# Designing a minibinder for a DUF465 domain-containing protein

The starting design is a 73-residue minibinder that rests its first and third helices against a largely helical surface of a DUF465 domain-containing protein from Betaproteobacteria.

Starting design: SEEARAIRRGLIELMRAVYRAKREGRLDPEALREGLRALKEEAESVKLGRNAQILLEVVIRAVEEEIEEEESQ

Target: MSNKSHLFPEYRELINELKASDSDFLEIFKQHDELDQQIRNMEHGTERGAHIEIENMKKEKLLLKDALYASLRKASAN

Co-folded model of the target and the binder:
């Protein structure tokens, strides 16, 4: 189980199920995870990045998070 | 379907292009409206899966908010 699953801990099991069974969900999750890693690398000095680039990358990550959350909500309601 | 996957990829790329343009100070509301219109029409012609439809709704709202923010300047 990934430590980066802090994203929605209350949905941990459903996330693992959807990652395995739904290719659209998996791709959105991968894009979020890759972006999160890139932001972390820039903030921790591993990669250089302008402050404004990091801020906009965080907005992109938040959009992906919103899509994941909406997907989890709809899957759990069914 | 391959068409649904292409729409999903296009939505992700539109989202990235919007934030790149915003970062570079070159956001163009009319170009974004036209891009959104074209994507909406394309998405209506294909039966999207549940998660692709969710992504579409999230991206449309986010792009519309960025357009409103830019035009309020």
């Amino acid at each position: 189980m990934s430590n980066k699953s802090h994203l929605f801990p209350e949905y941990r099991e459903l996330i693992n199920e959807l990652k395995a069974s739904d290719s659209d969900f998996l791709e959105i999750f991968k894009q979020h995870d890759e972006l999160d890693q890139q932001i972390r690398n820039m903030e921790h000095g591993t990669e250089r990045g302008a402050h404004i680039e990091i801020e906009n990358m965080k907005k992109e990550k938040l959009l992906l998070k919103d899509a994941l959350y909406a997907s989890l909500r709809k899957a759990s309601a069914n | 379907s391959e068409e649904a996957r292409a729409i999903r990829r296009g939505l992700i790329e539109l989202m990235r292009a919007v934030y790149r343009a915003k970062r570079e100070g070159r956001l163009d509301p009319e170009a974004l409206r036209e891009g959104l219109r074209a994507l909406k029409e394309e998405a209506e012609s294909v039966k999207l899966g549940r998660n692709a439809q969710i992504l579409l709704e999230v991206v449309i709202r986010a792009v519309e908010e960025e357009i409103e923010e830019e035009e309020s300047q």

Below, target residues are always labelled as such, and all others are the binder's. On helix 1, R8 forms a salt bridge with target D24, while M15 and Y19 gather around target L63. On helix 3, N51 hydrogen-bonds to target D22 and S71, and I54, L55, V58 and A62 form a nonpolar stripe.

Every structure here, and every gain or loss in binding, is computed rather than measured. Each variant is made from and compared with the incumbent, the best design so far.

1. What does I54->W do on helix 3? Prediction: computed affinity falls sharply. I54 sits against target A67, A70 and S71, and the tryptophan variant cannot be placed reliably. The helices may lie too close here for such a large ring.

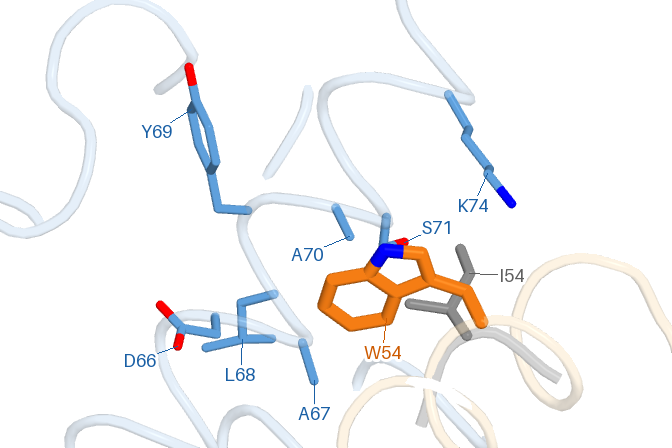
I54->W overlaid on the incumbent's pose, with the old side chain gray, the new one orange and target residues, including A67, A70 and S71, blue. Throughout, dashed lines are the polar contacts of just the one model drawn; some don't hold up in repeat predictions, and the text doesn't count them.

2. How do R26->Q, R50->P and N51->L fare together? Prediction: the variant is a poorer predicted binder. Its position on the target is uncertain. Neither arginine has much contact to lose, but leucine cannot make the side-chain hydrogen bonds of N51, a plausible though unisolated cause.

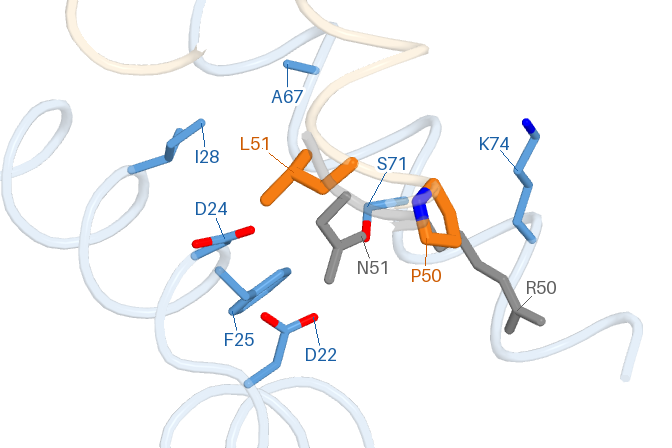
N51->L and R50->P near target D22, S71 and K74.

3. What follows from R16->Y, Y19->F and N51->K? Prediction: modelled affinity drops steeply. No dependable complex emerges. Both R16, which hydrogen-bonds to target Q31, and N51 are replaced as Y19 loses its hydroxyl, so the blame cannot be divided.

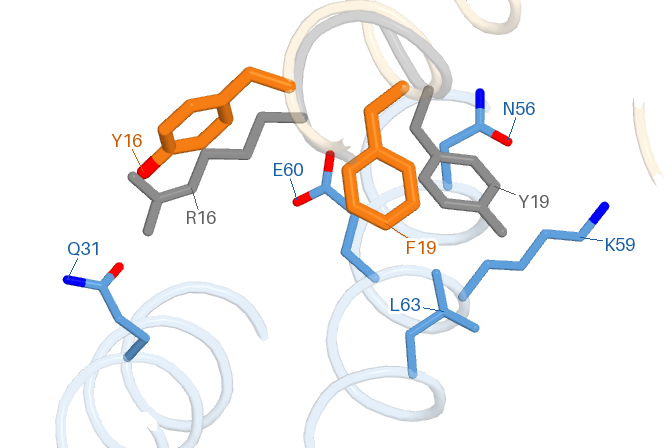
Y19->F and R16->Y overlaid near target Q31, K59 and E60.

4. How does V58->Y compare? Prediction: it is a much poorer predicted binder. Valine lies against target L63, D66 and A67, while the variant has no clear docking position. Tyrosine is probably too bulky for that space.

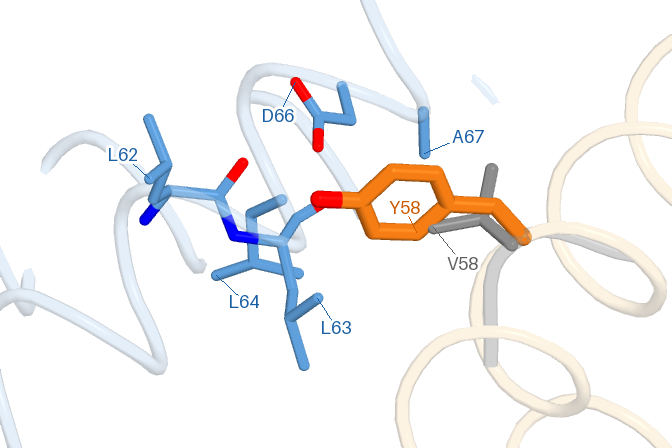
V58->Y overlaid near target L63, D66 and A67.

5. What happens with N51->I alone? Prediction: expected affinity falls. The binder's placement becomes doubtful, and isoleucine has no polar group to offer target D22 and S71, which suggests that those hydrogen bonds matter.

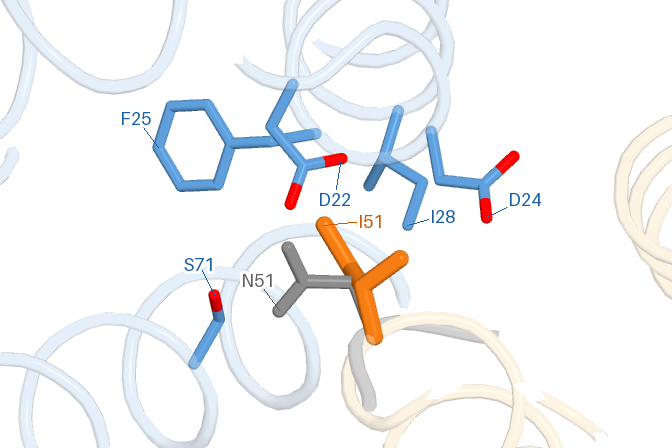
N51->I overlaid near target D22, F25 and S71.

6. What about Y19->Q, E57->W and R61->P? Prediction: computed affinity falls a long way. The ring that meets target K59, E60 and L63 is gone, and no convincing fit remains. E57 and R61 have no regular target partners, but proline could also distort helix 3.

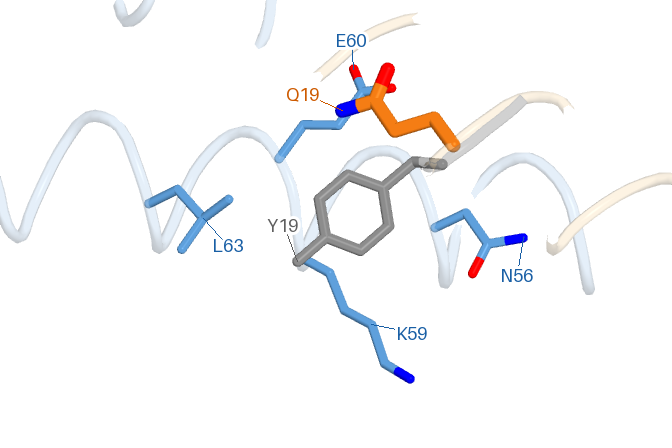
Y19->Q overlaid near target K59, E60 and L63.

7. What is the effect of K22->H on helix 1? Prediction: a far poorer predicted binder results. K22 lies near the like charge of target K59, so replacing it might seem helpful, yet the variant finds no settled position. The contacts do not explain this.

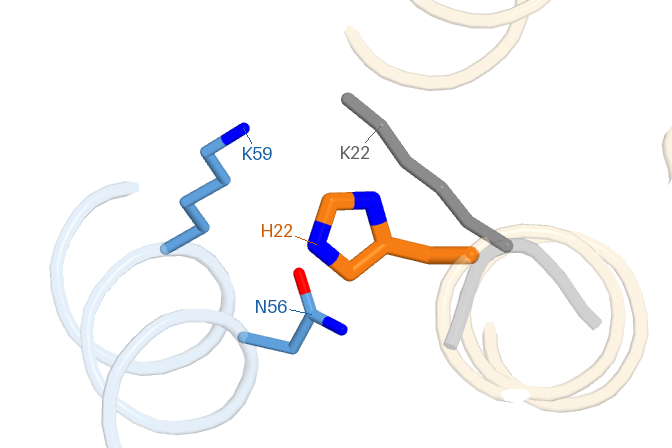
K22->H overlaid near target N56 and K59.

8. How does Y19->H fare? Prediction: modelled affinity falls sharply. The complex is no longer well defined. The smaller, more polar ring probably cannot cover target K59, E60 and L63 as tyrosine does.

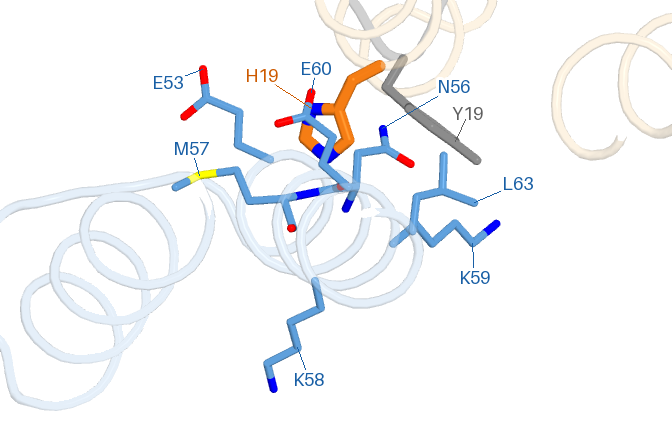
Y19->H overlaid near target K59, E60 and L63.

9. What do R8->Y, R16->Q and A52->N bring? Prediction: expected affinity declines. The binding arrangement is unclear. Tyrosine cannot keep the salt bridge to target D24, which A52 only grazes, and the hydrogen bond from position 16 may suffer too. Their separate effects are unknown.

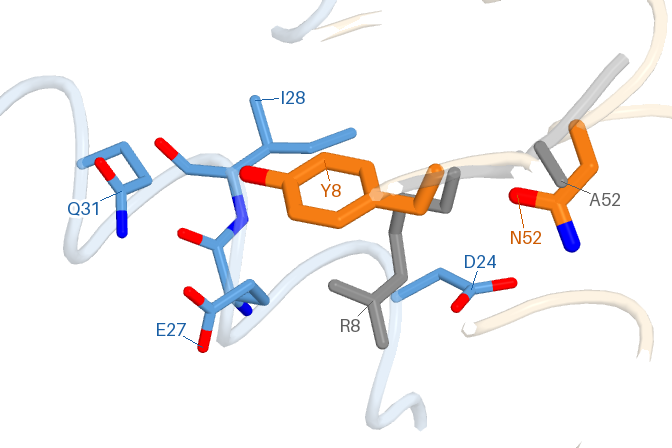
R8->Y and A52->N overlaid near target D24 and E27.

10. Where does I54->A lead? Prediction: to a much poorer predicted binder. The variant lacks a reliable fit, and a methyl group probably leaves a gap over target A67, A70 and S71. Taken with the tryptophan result, this suggests a need for intermediate size.

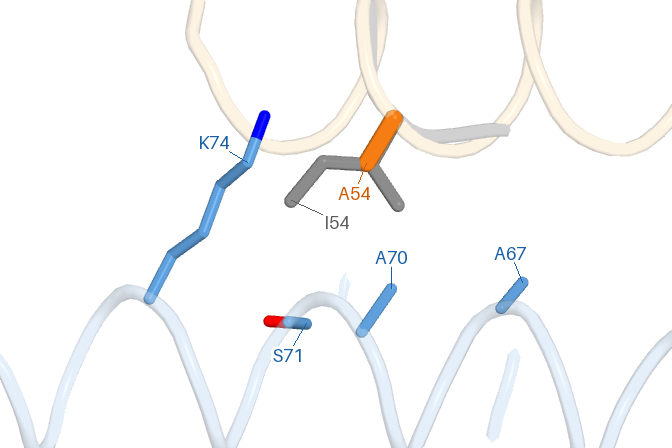
I54->A overlaid near target A67, A70 and S71.

11. What does A62->I change? Prediction: computed affinity drops heavily. Alanine already touches target L63, and with isoleucine the docking becomes uncertain. A branched side chain may push the two surfaces apart.

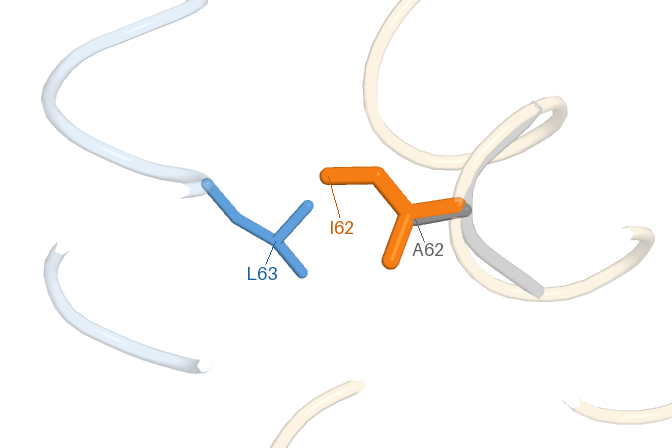
A62->I overlaid near target L63.

12. What happens with R50->P alone? Prediction: modelled affinity rises greatly, and this variant becomes the incumbent. Arginine only brushes target K74 and N78, and proline makes no consistent contact here. It may stiffen the start of helix 3, where proline is well tolerated, or relieve repulsion from target K74. The loss in variant 2 therefore seems to involve its other mutations.

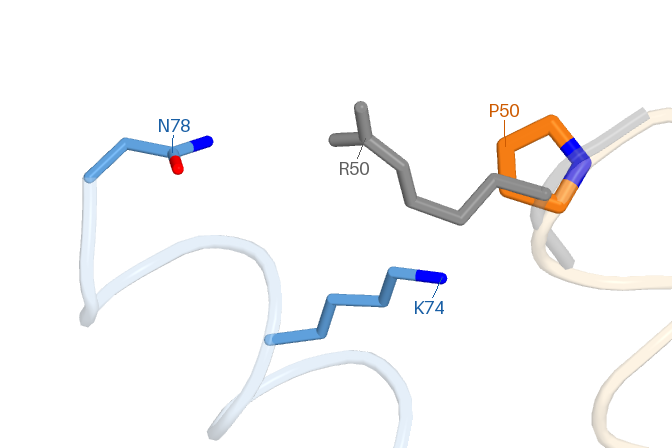
R50->P near target K74 and N78.

13. How do N51->Y, V58->K and A62->T compare? Prediction: the combination is a far poorer predicted binder. It cannot be docked with confidence. Tyrosine could crowd the site by target D22 and S71, while lysine and threonine bring polar groups toward target L63. Any of these could be responsible.

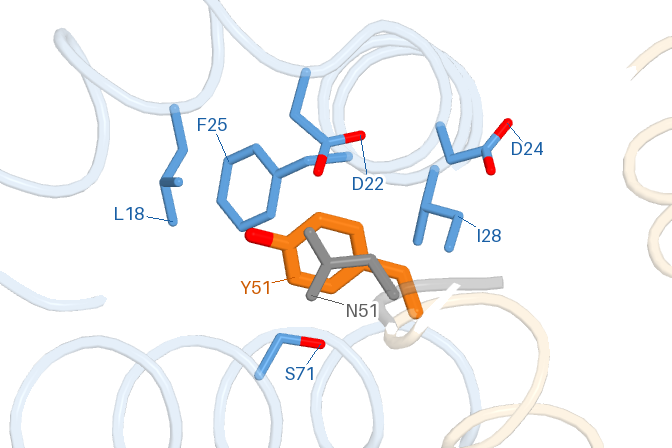
N51->Y near target D22, F25 and S71.

14. What comes of N51->T, A52->L and V58->L? Prediction: expected affinity rises, and all three mutations carry forward. T51 retains hydrogen bonds to target D22 and S71 and nestles against target D24, F25 and S71, plausibly because threonine offers both a hydroxyl and a methyl. L52 stays against target D24. L58 keeps target D66 and A67 but leaves target L63, which L55 now reaches. Meanwhile R8 trades its salt bridge for a hydrogen bond to target Q31. No single mutation can take the credit.

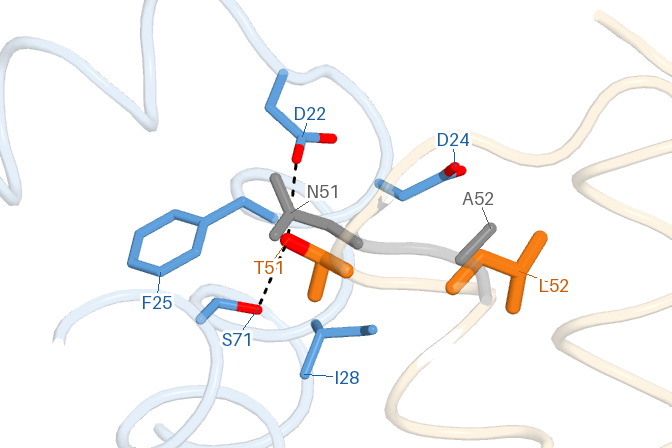
N51->T and A52->L near target D22, D24 and S71.

15. What does L52->N do? Prediction: computed affinity falls steeply. Asparagine still touches target D24 and adds a hydrogen bond to it, while R8 gains a salt bridge to target E27 and Y19 loses target N56. These contacts hardly explain so large a loss. Asparagine's weaker preference for helices might.

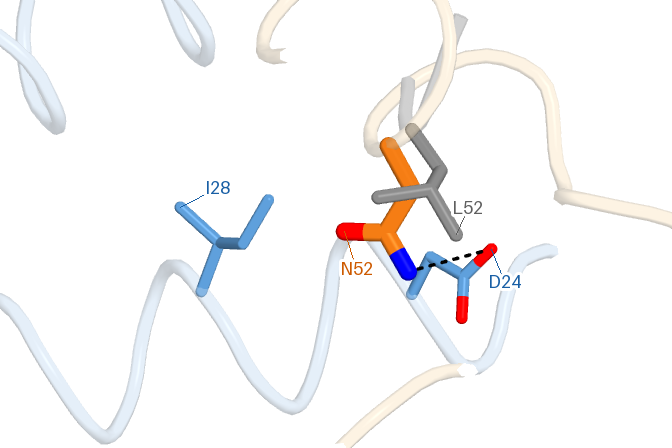
L52->N near target D24 and I28.

16. How do A4->L, M15->Q and L55->V fare? Prediction: they give a much poorer predicted binder. L4 finds no steady partner, and Q15 sets a polar group against target L63. Where L55 meets target I28, L63 and A67, valine only skims target I28 and A67. Weaker nonpolar packing is a likely cause, though no mutation is isolated.

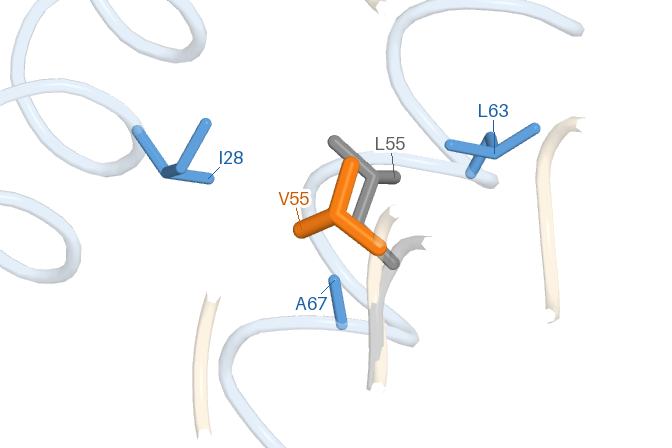
L55->V near target I28, L63 and A67.

17. What is the effect of R16->I? Prediction: modelled affinity falls. In the incumbent, R16 forms a salt bridge with target E60. Isoleucine still touches that residue but carries no charge, so the ion pair appears to contribute.

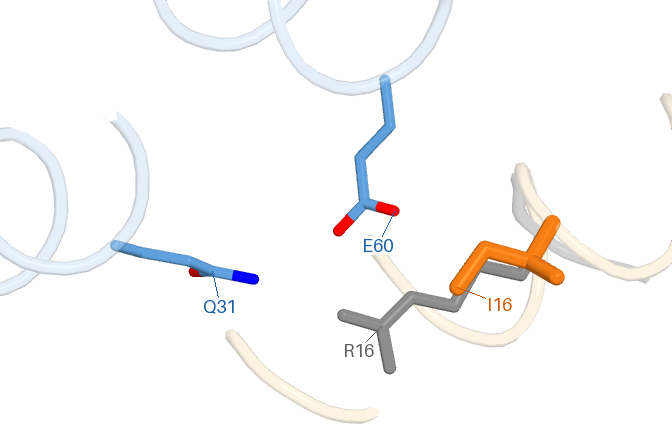
R16->I near target Q31 and E60.

18. How does I60->T compare? Prediction: it is a better predicted binder and becomes the incumbent. Neither side chain has lasting contact with the target, but Y19 gains a hydrogen bond to the backbone of target K59 and contact with target E60. The benefit may be indirect, through a shift in the binder's helices.

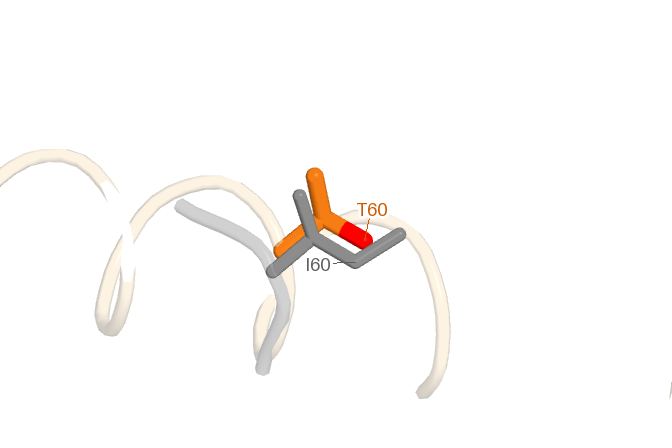
I60->T, with no target residue near enough to draw.

19. What follows from Y19->R, L52->F and L55->K? Prediction: expected affinity falls sharply. No trustworthy complex is modelled. Arginine would bring a like charge toward target K59, lysine would put a charge on nonpolar target L63 and A67, and phenylalanine adds bulk by target D24. Each is a possible cause.

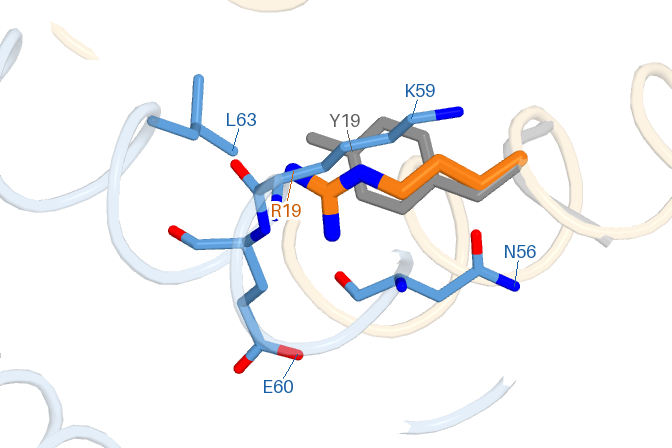
Y19->R overlaid near target N56, K59 and E60.

The best design is variant 18, a far better predicted binder than the start, with a confidently modelled interface. It carries R50->P, N51->T, A52->L, V58->L and I60->T.

Final design: SEEARAIRRGLIELMRAVYRAKREGRLDPEALREGLRALKEEAESVKLGPTLQILLELVTRAVEEEIEEEESQ

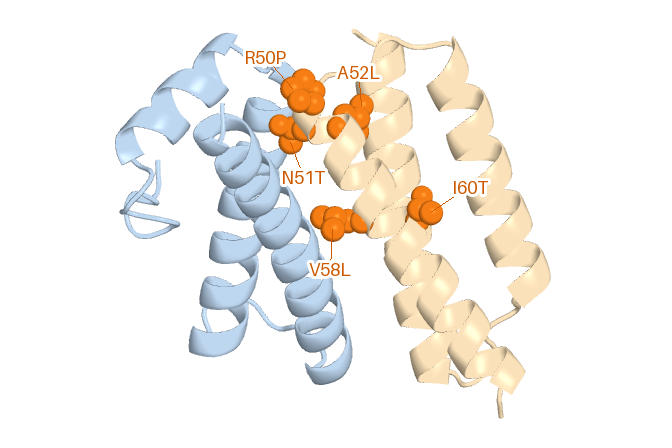
The final complex, with the target pale blue, the binder pale orange and side chains that differ from the start as orange spheres.

Against this target, the predictions favor medium-sized nonpolar side chains over the patch around target L63 and A67, supplied by M15, I54, L55, L58 and V59. At the start of helix 3 they favor proline at 50, a compact hydrogen-bonding residue at 51 for target D22 and S71, and leucine over asparagine at 52. On helix 1 they favor tyrosine at 19 against target N56, K59 and E60, and arginine at 16 to pair with target E60, with R8 reaching target Q31. Away from the interface, threonine is preferred to isoleucine at 60. They disfavor large rings at 54 or 58, alanine at 54, added bulk at 62, a purely nonpolar residue at 51, and histidine at 19 or 22.